Mutating a helical minibinder against a CheY-like receiver domain

The starting design was a 69-residue minibinder that laid two helices across its target, a CheY-like receiver domain-containing protein from Rhodocyclales.

Target sequence: MRILIVDDHPINRTLPAIWLGRRGHEVVECGDGLQALEAIVHERFDAVLLDICMPGVSGLDVCRRLRASEGPDCPRIVAYTAHAVPEMLDEMHEAGFDEILIKPITAEGLLRALRLT

Starting binder: PSPRQRRELRRVGFRYRMNQIQARQYAEAIEELATELSPEETAELRRQFRDYLREALEEVRRMYERAVQ

On the binder's first helix, Phe14 rested against target His83, Gln22 and Gln25 against target Pro104, and Glu36 formed a salt bridge with target Arg22. Binder Tyr26 lay on target Ile11 and Leu15 and hydrogen-bonded to target Asn12. From the second helix, Leu45, Gln48, Tyr52 and Glu55 covered the target's loop residue His9 and its helical Pro10, Ile11, Thr14 and Ile18.

Each trial made one mutation in the incumbent, meaning the best binder so far. All structures and outcomes here were computed, not measured, and may be mistaken.

1. Phe14 to Leu replaced the first-helix ring that rested on target His83. In a word, the predicted effect was neutral, and the starting design stayed. Leucine made no lasting contact with the target, which suggested that the ring's contact had been worth little.

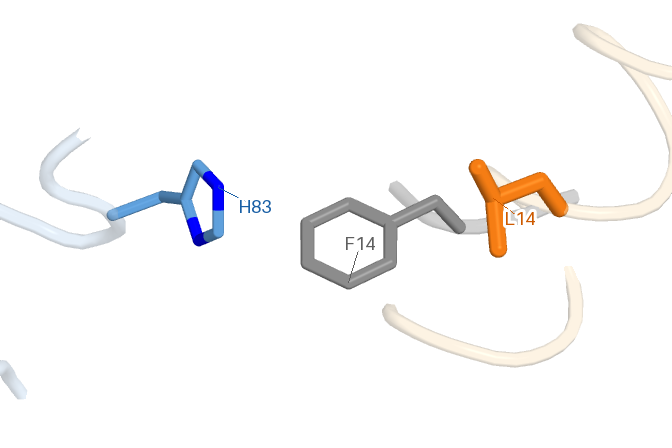
Phe14 to Leu beside target His83, with the old side chain gray, the new one orange and target residues blue. Only one of the repeated predictions is pictured each time, with dashes for its possible hydrogen bonds; the description keeps to bonds found in a majority of the models.

2. Glu55 to Asp shortened a second-helix acid that lay against target His9 and hydrogen-bonded to it. In the model this appeared favorable to binding, and the variant became the incumbent. Aspartate made the same contacts, so they did not explain the gain. Perhaps the shorter chain gave up less freedom in holding the histidine.

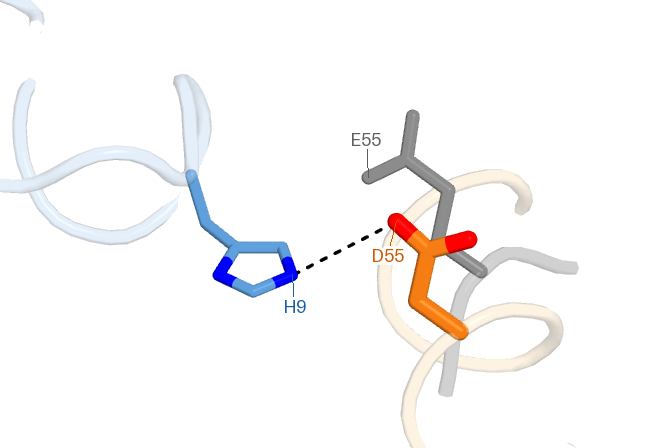
Glu55 to Asp beside target His9.

3. Glu36 to Ile removed the acid, late in the first helix, that paired with target Arg22. The computed call on binding was neutral, so the incumbent stood. Isoleucine still leaned on the arginine but could not form the salt bridge, which was apparently dispensable.

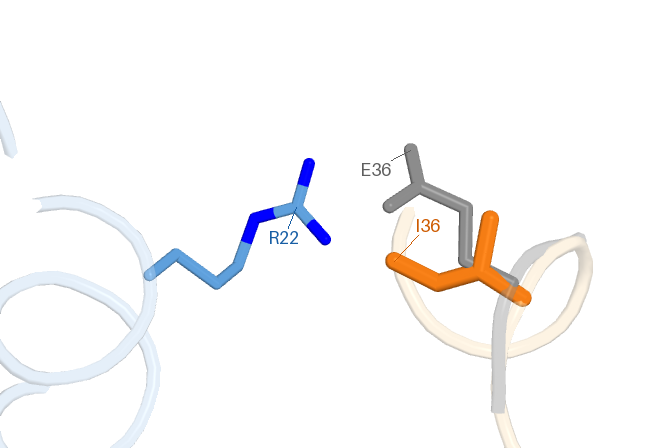
Glu36 to Ile beside target Arg22.

4. Ala29 to Phe put a large ring where a first-helix methyl group had met target Leu15. With this mutation the predicted interaction was badly undermined, and it was dropped. The ring reached target Leu15, Trp19 and Ile105, while binder Tyr26 replaced binder Ile21 against target Pro104. Despite the wider contact, it was probably too bulky to fit comfortably.

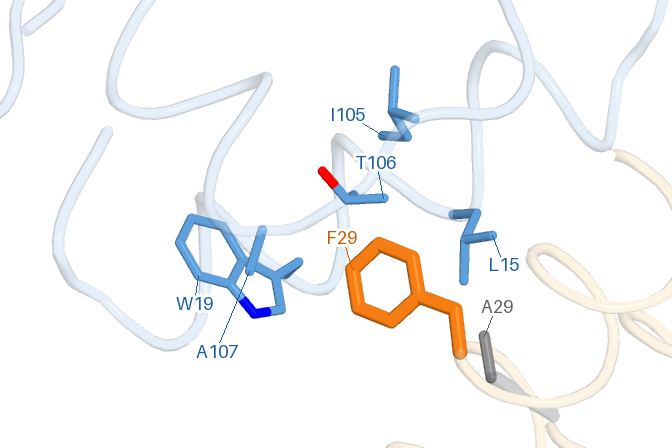
Ala29 to Phe among target Leu15, Trp19 and Ile105.

5. Arg15 to Glu reversed the charge of a first-helix residue that lay on target His83 and hydrogen-bonded to it. The modelled verdict was neutral for binding, and arginine stayed. Glutamate kept a hydrogen bond without the packing, plausibly because histidine can either donate or accept one. Elsewhere, binder Gln22 met target Lys103, and binder Asp55 lost its bond to target His9.

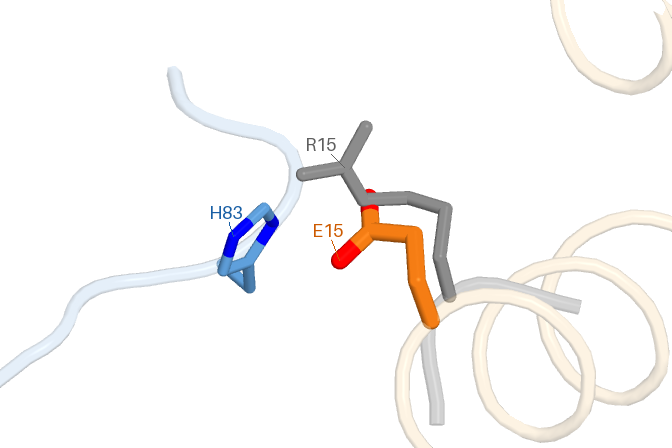
Arg15 to Glu beside target His83.

6. Ala56 to Gln lengthened a second-helix residue that had no consistent contact with the target. The predicted consequence was strengthened binding, and the mutation was carried forward. Glutamine only grazed target His83, but binder Gln22 gained hydrogen bonds to the backbone of target Ala82 and Lys103, and binder Tyr26 reached target Pro104. Binder Ile21, Ala29 and Leu45 lost some packing. The benefit was likely indirect, through better seating of Gln22.

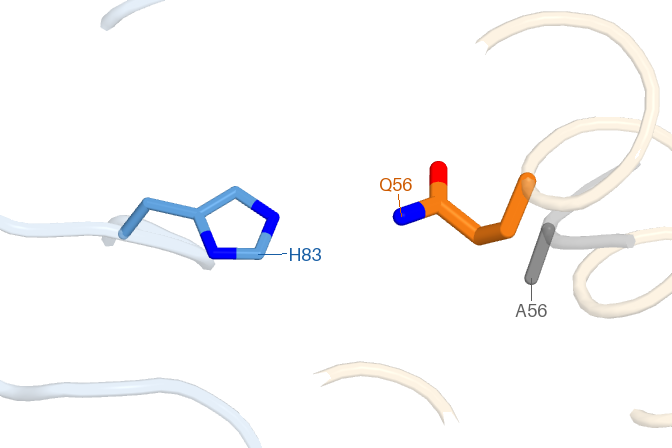
Ala56 to Gln near target His83.

7. Phe49 to Met exchanged a second-helix ring that just brushed target Ile11. My one-word summary of the prediction would be neutral, and the incumbent held. Methionine settled against that isoleucine, while binder Ala29 met target Trp19 and binder Leu45 met target Ile18. The added contacts brought no evident benefit.

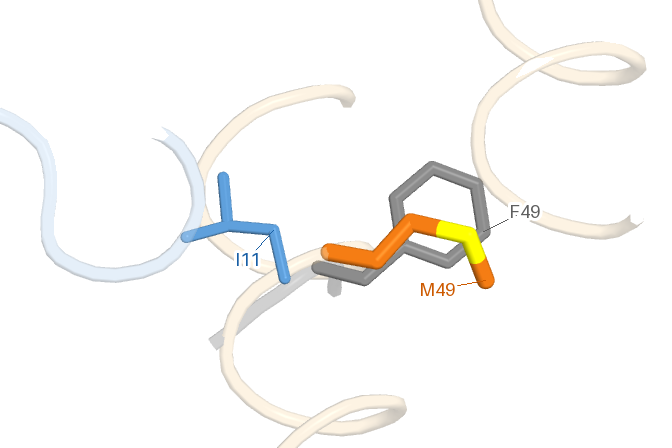
Phe49 to Met beside target Ile11.

8. Gln56 to Asn shortened the amide that grazed target His83. Placed in the incumbent, it seemed unfavorable to predicted binding, so glutamine stayed. Asparagine had no stable contact, and binder Gln22 lost its bonds to the target backbone. That supported the idea that glutamine's reach helped organize this part of the interface.

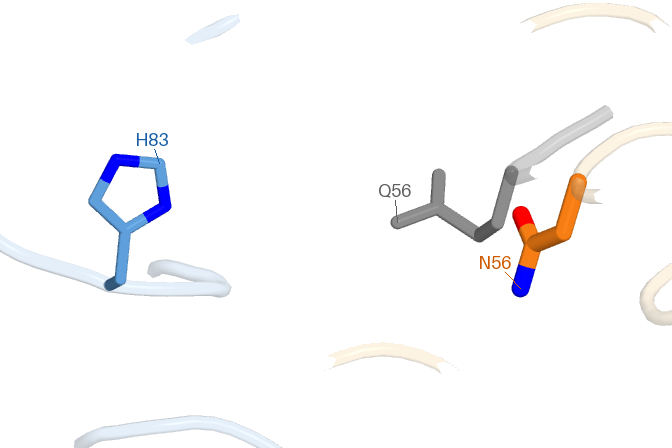
Gln56 to Asn near target His83.

9. Ala29 to Ser added a hydroxyl to a residue now only lightly touching target Leu15 and Trp19. Its effect on binding was computed to be unfavorable, and it was not kept. Serine retained just a faint contact with the tryptophan. A polar group probably gained nothing from shedding water beside this greasy patch.

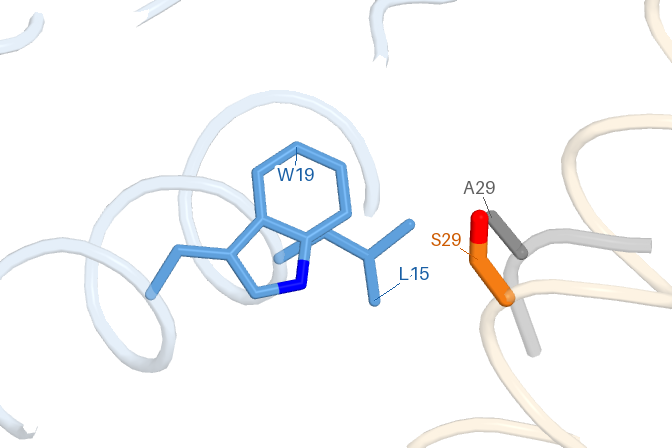
Ala29 to Ser near target Leu15 and Trp19.

10. Leu37 to Arg put a charge in the binder's connecting loop, where leucine skimmed target Arg22. The modelled interaction was severely undermined, and leucine remained. Arginine only brushed target Ile18, and the binder shifted, its Gln22 trading backbone bonds at target Ala82 and Lys103 for one at target Ile105. Repulsion from target Arg22 may have driven the move.

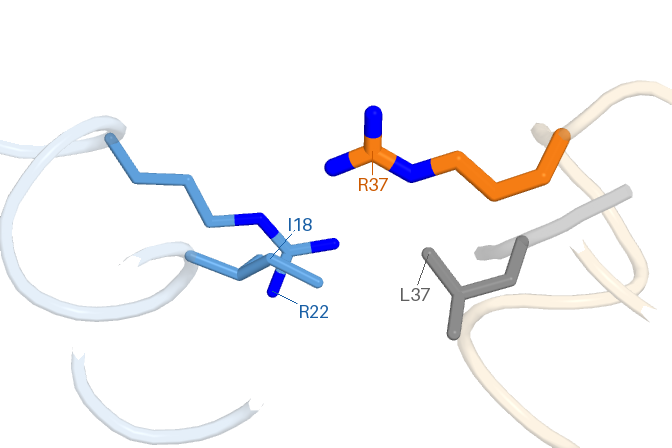
Leu37 to Arg near target Ile18 and Arg22.

11. Asp55 to Leu replaced the hydrogen-bond partner of target His9 with a hydrocarbon of similar shape. The predicted verdict was destabilizing for binding, so aspartate stayed. Leucine hardly met the histidine, although binder Leu45 regained target Ile18. Losing the polar pairing was the likely cost.

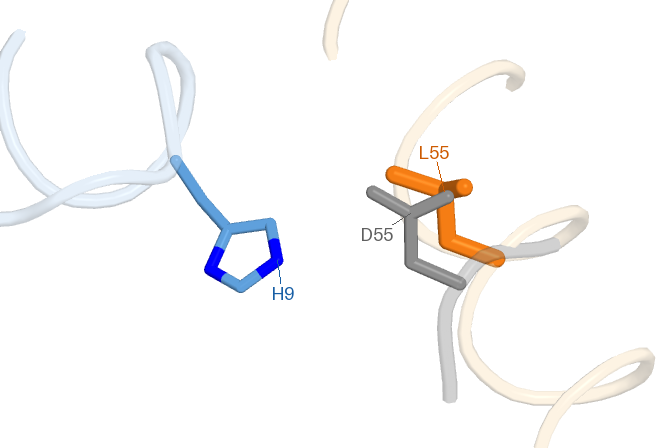
Asp55 to Leu beside target His9.

12. Leu37 to Ala trimmed the loop residue that skimmed target Arg22. The expected consequence was preserved binding, and the incumbent was unchanged. Alanine lightly touched target Ile18 and Arg22. Elsewhere gains and losses seemed to balance: binder Glu32, for example, bonded to the backbone of target Ala107, while binder Arg15 left target His83. Leucine's bulk appeared unnecessary here.

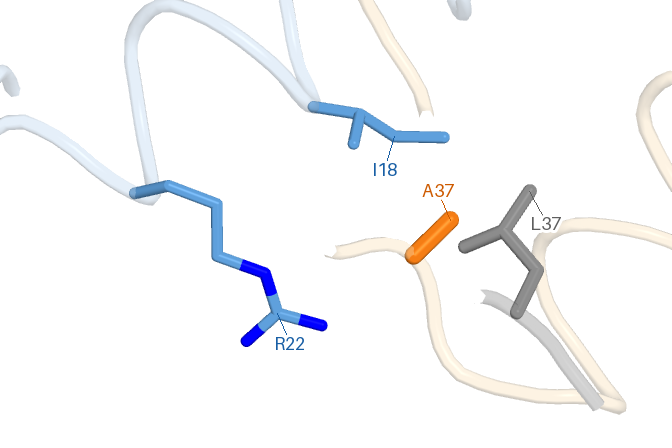
Leu37 to Ala near target Ile18 and Arg22.

13. Ala29 to Ile placed a branched hydrocarbon where alanine scarcely reached target Leu15 and Trp19. In a word, the prediction was better, and this became the incumbent. Isoleucine packed against both residues and target Pro104, leaving other contacts intact. It probably filled space that alanine left empty, without serine's polarity or phenylalanine's bulk.

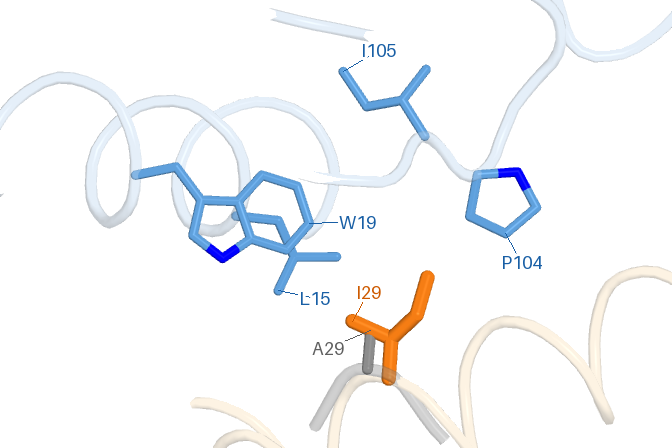
Ala29 to Ile among target Leu15, Trp19 and Pro104.

14. Tyr26 to Trp enlarged the first-helix ring that lay on target Ile11, Leu15 and Pro104 and hydrogen-bonded to target Asn12. In the model it looked strongly unfavorable to binding, and tyrosine was retained. Tryptophan touched the same residues but lost the hydrogen bond. The missing hydroxyl, the wider ring or both could have been responsible.

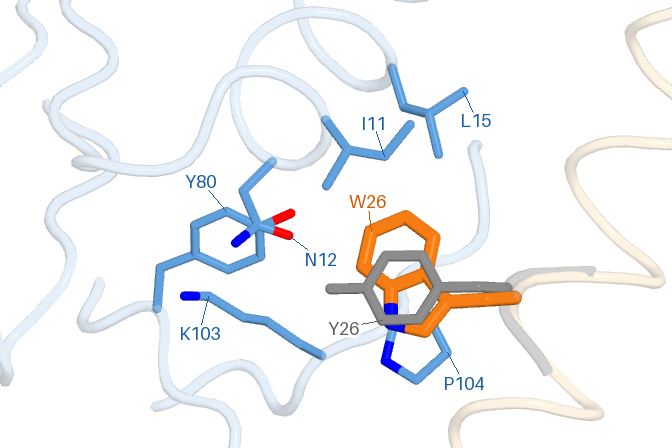
Tyr26 to Trp among target Ile11, Asn12, Leu15 and Pro104.

15. Leu45 to Lys introduced a charge where the second helix nestled against target Ile11, Thr14 and Leu15. The call on predicted binding was very unfavorable, and the variant was discarded. Lysine hydrogen-bonded to target Thr14 but lost the packing, and the binder moved, breaking its Gln22 bonds to the target backbone. This largely nonpolar surface presumably accommodated a charge poorly.

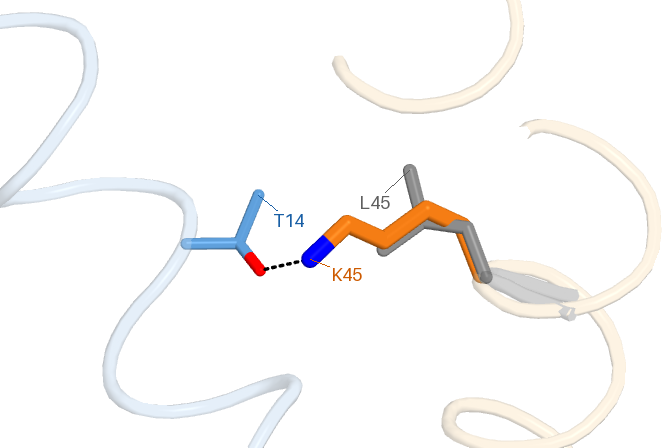
Leu45 to Lys beside target Thr14, with the old binder superimposed on the new.

16. Tyr52 to Ile removed a second-helix ring that covered target His9 and Ile11. The computed interaction was undermined as a result, so tyrosine stayed. Isoleucine touched both residues, and binder Gln48 gained a backbone bond to target Ile11. However, binder Arg15 lost its bond to target His83 and binder Asp55 its packing on target His9. The flat ring may have supported these contacts better.

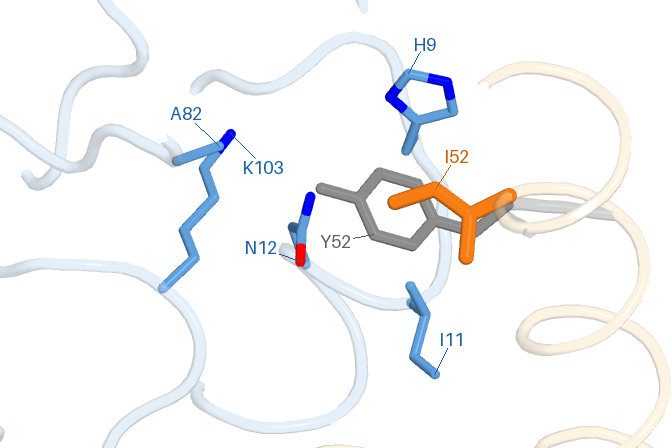
Tyr52 to Ile near target His9 and Ile11.

17. Leu45 to Ser left a small polar residue where leucine had met target Ile11, Thr14 and Leu15. The modelled verdict was heavily destabilizing for binding, and the incumbent stood. The binder could not be placed reliably, so no new contacts could be read. Together with the lysine result, this pointed to a need for hydrophobic bulk.

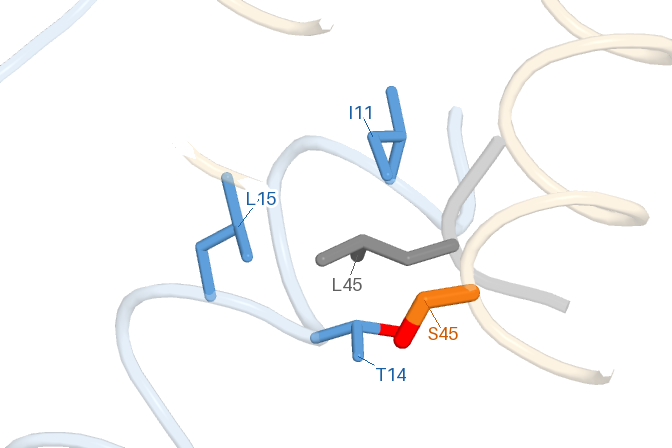
Leu45 to Ser with target Ile11, Thr14 and Leu15.

18. Leu37 to Tyr put an aromatic ring at the loop position that skimmed target Arg22. The predicted consequence was weakened binding, and it was not carried forward. Tyrosine lay against target Ile18, while binder Leu45 lost target Leu15. The new contact may have come at the expense of a more useful one.

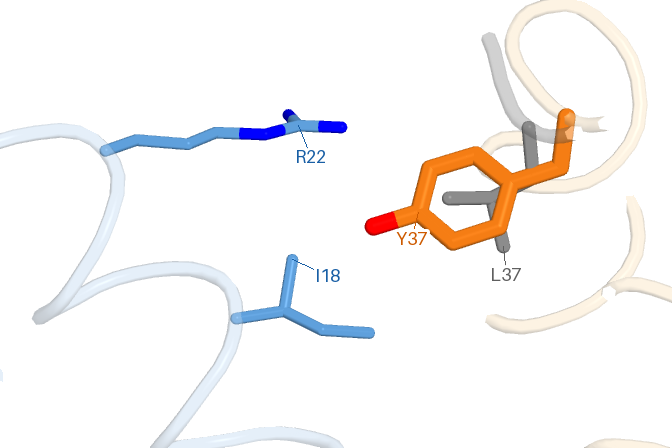
Leu37 to Tyr near target Ile18 and Arg22.

19. Leu33 to Arg charged a first-helix position that rested on target Ile18. Summed up briefly, the prediction was far worse, and leucine stayed. Arginine only grazed target Ala107 and Glu108. The backbone of binder Glu36 gained a bond to target Arg22, but binder Tyr26 and Ile29 came off target Leu15, and binder Asp55 lost its bond to target His9. The charge likely unsettled the neighboring hydrophobic packing.

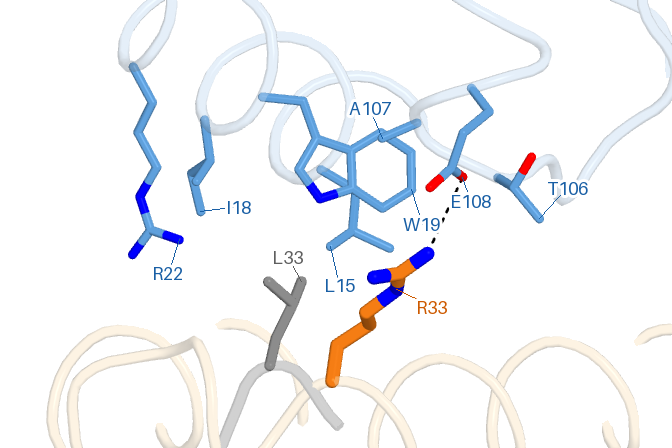
Leu33 to Arg with target Leu15, Ile18, Arg22, Ala107 and Glu108.

The best design in the series carried Glu55 to Asp, Ala56 to Gln and Ala29 to Ile. Its predicted binding ranked far above that of the start, and its interface was modelled with confidence.

Final binder: PSPRQRRELRRVGFRYRMNQIQARQYAEIIEELATELSPEETAELRRQFRDYLRDQLEEVRRMYERAVQ

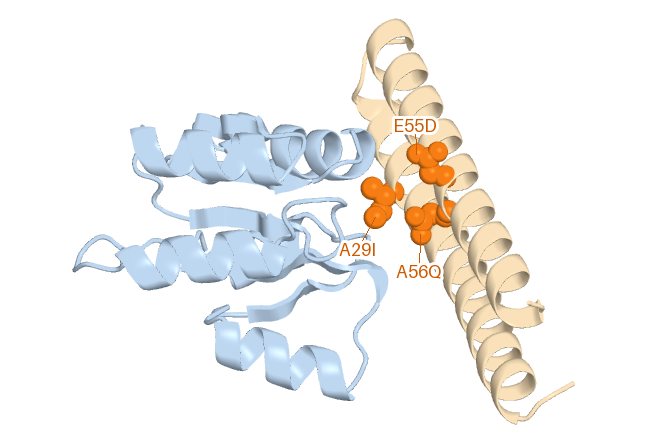
The final complex, with the target pale blue, the binder pale orange and binder Ile29, Asp55 and Gln56 as orange spheres.

Against this target, the predictions favored close-fitting hydrophobic cover for its Ile11, Leu15, Ile18, Trp19 and Pro104. On the binder, that meant a medium-sized branched side chain at 29, leucines at 33 and 45, and tyrosine at 26, which also bonded to target Asn12. Beside target His9, they favored a ring at binder position 52 and a short acid at 55. Glutamine was preferred at 56, apparently helping binder Gln22 reach the target backbone.

Binder positions 14, 15, 36 and 49 each tolerated the one substitution tried, and 37 tolerated alanine. The predictions argued against a positive charge at 33, 37 or 45, serine at 29 or 45, leucine at 55, and larger rings at 26, 29 or 37, even when those rings touched more of the target.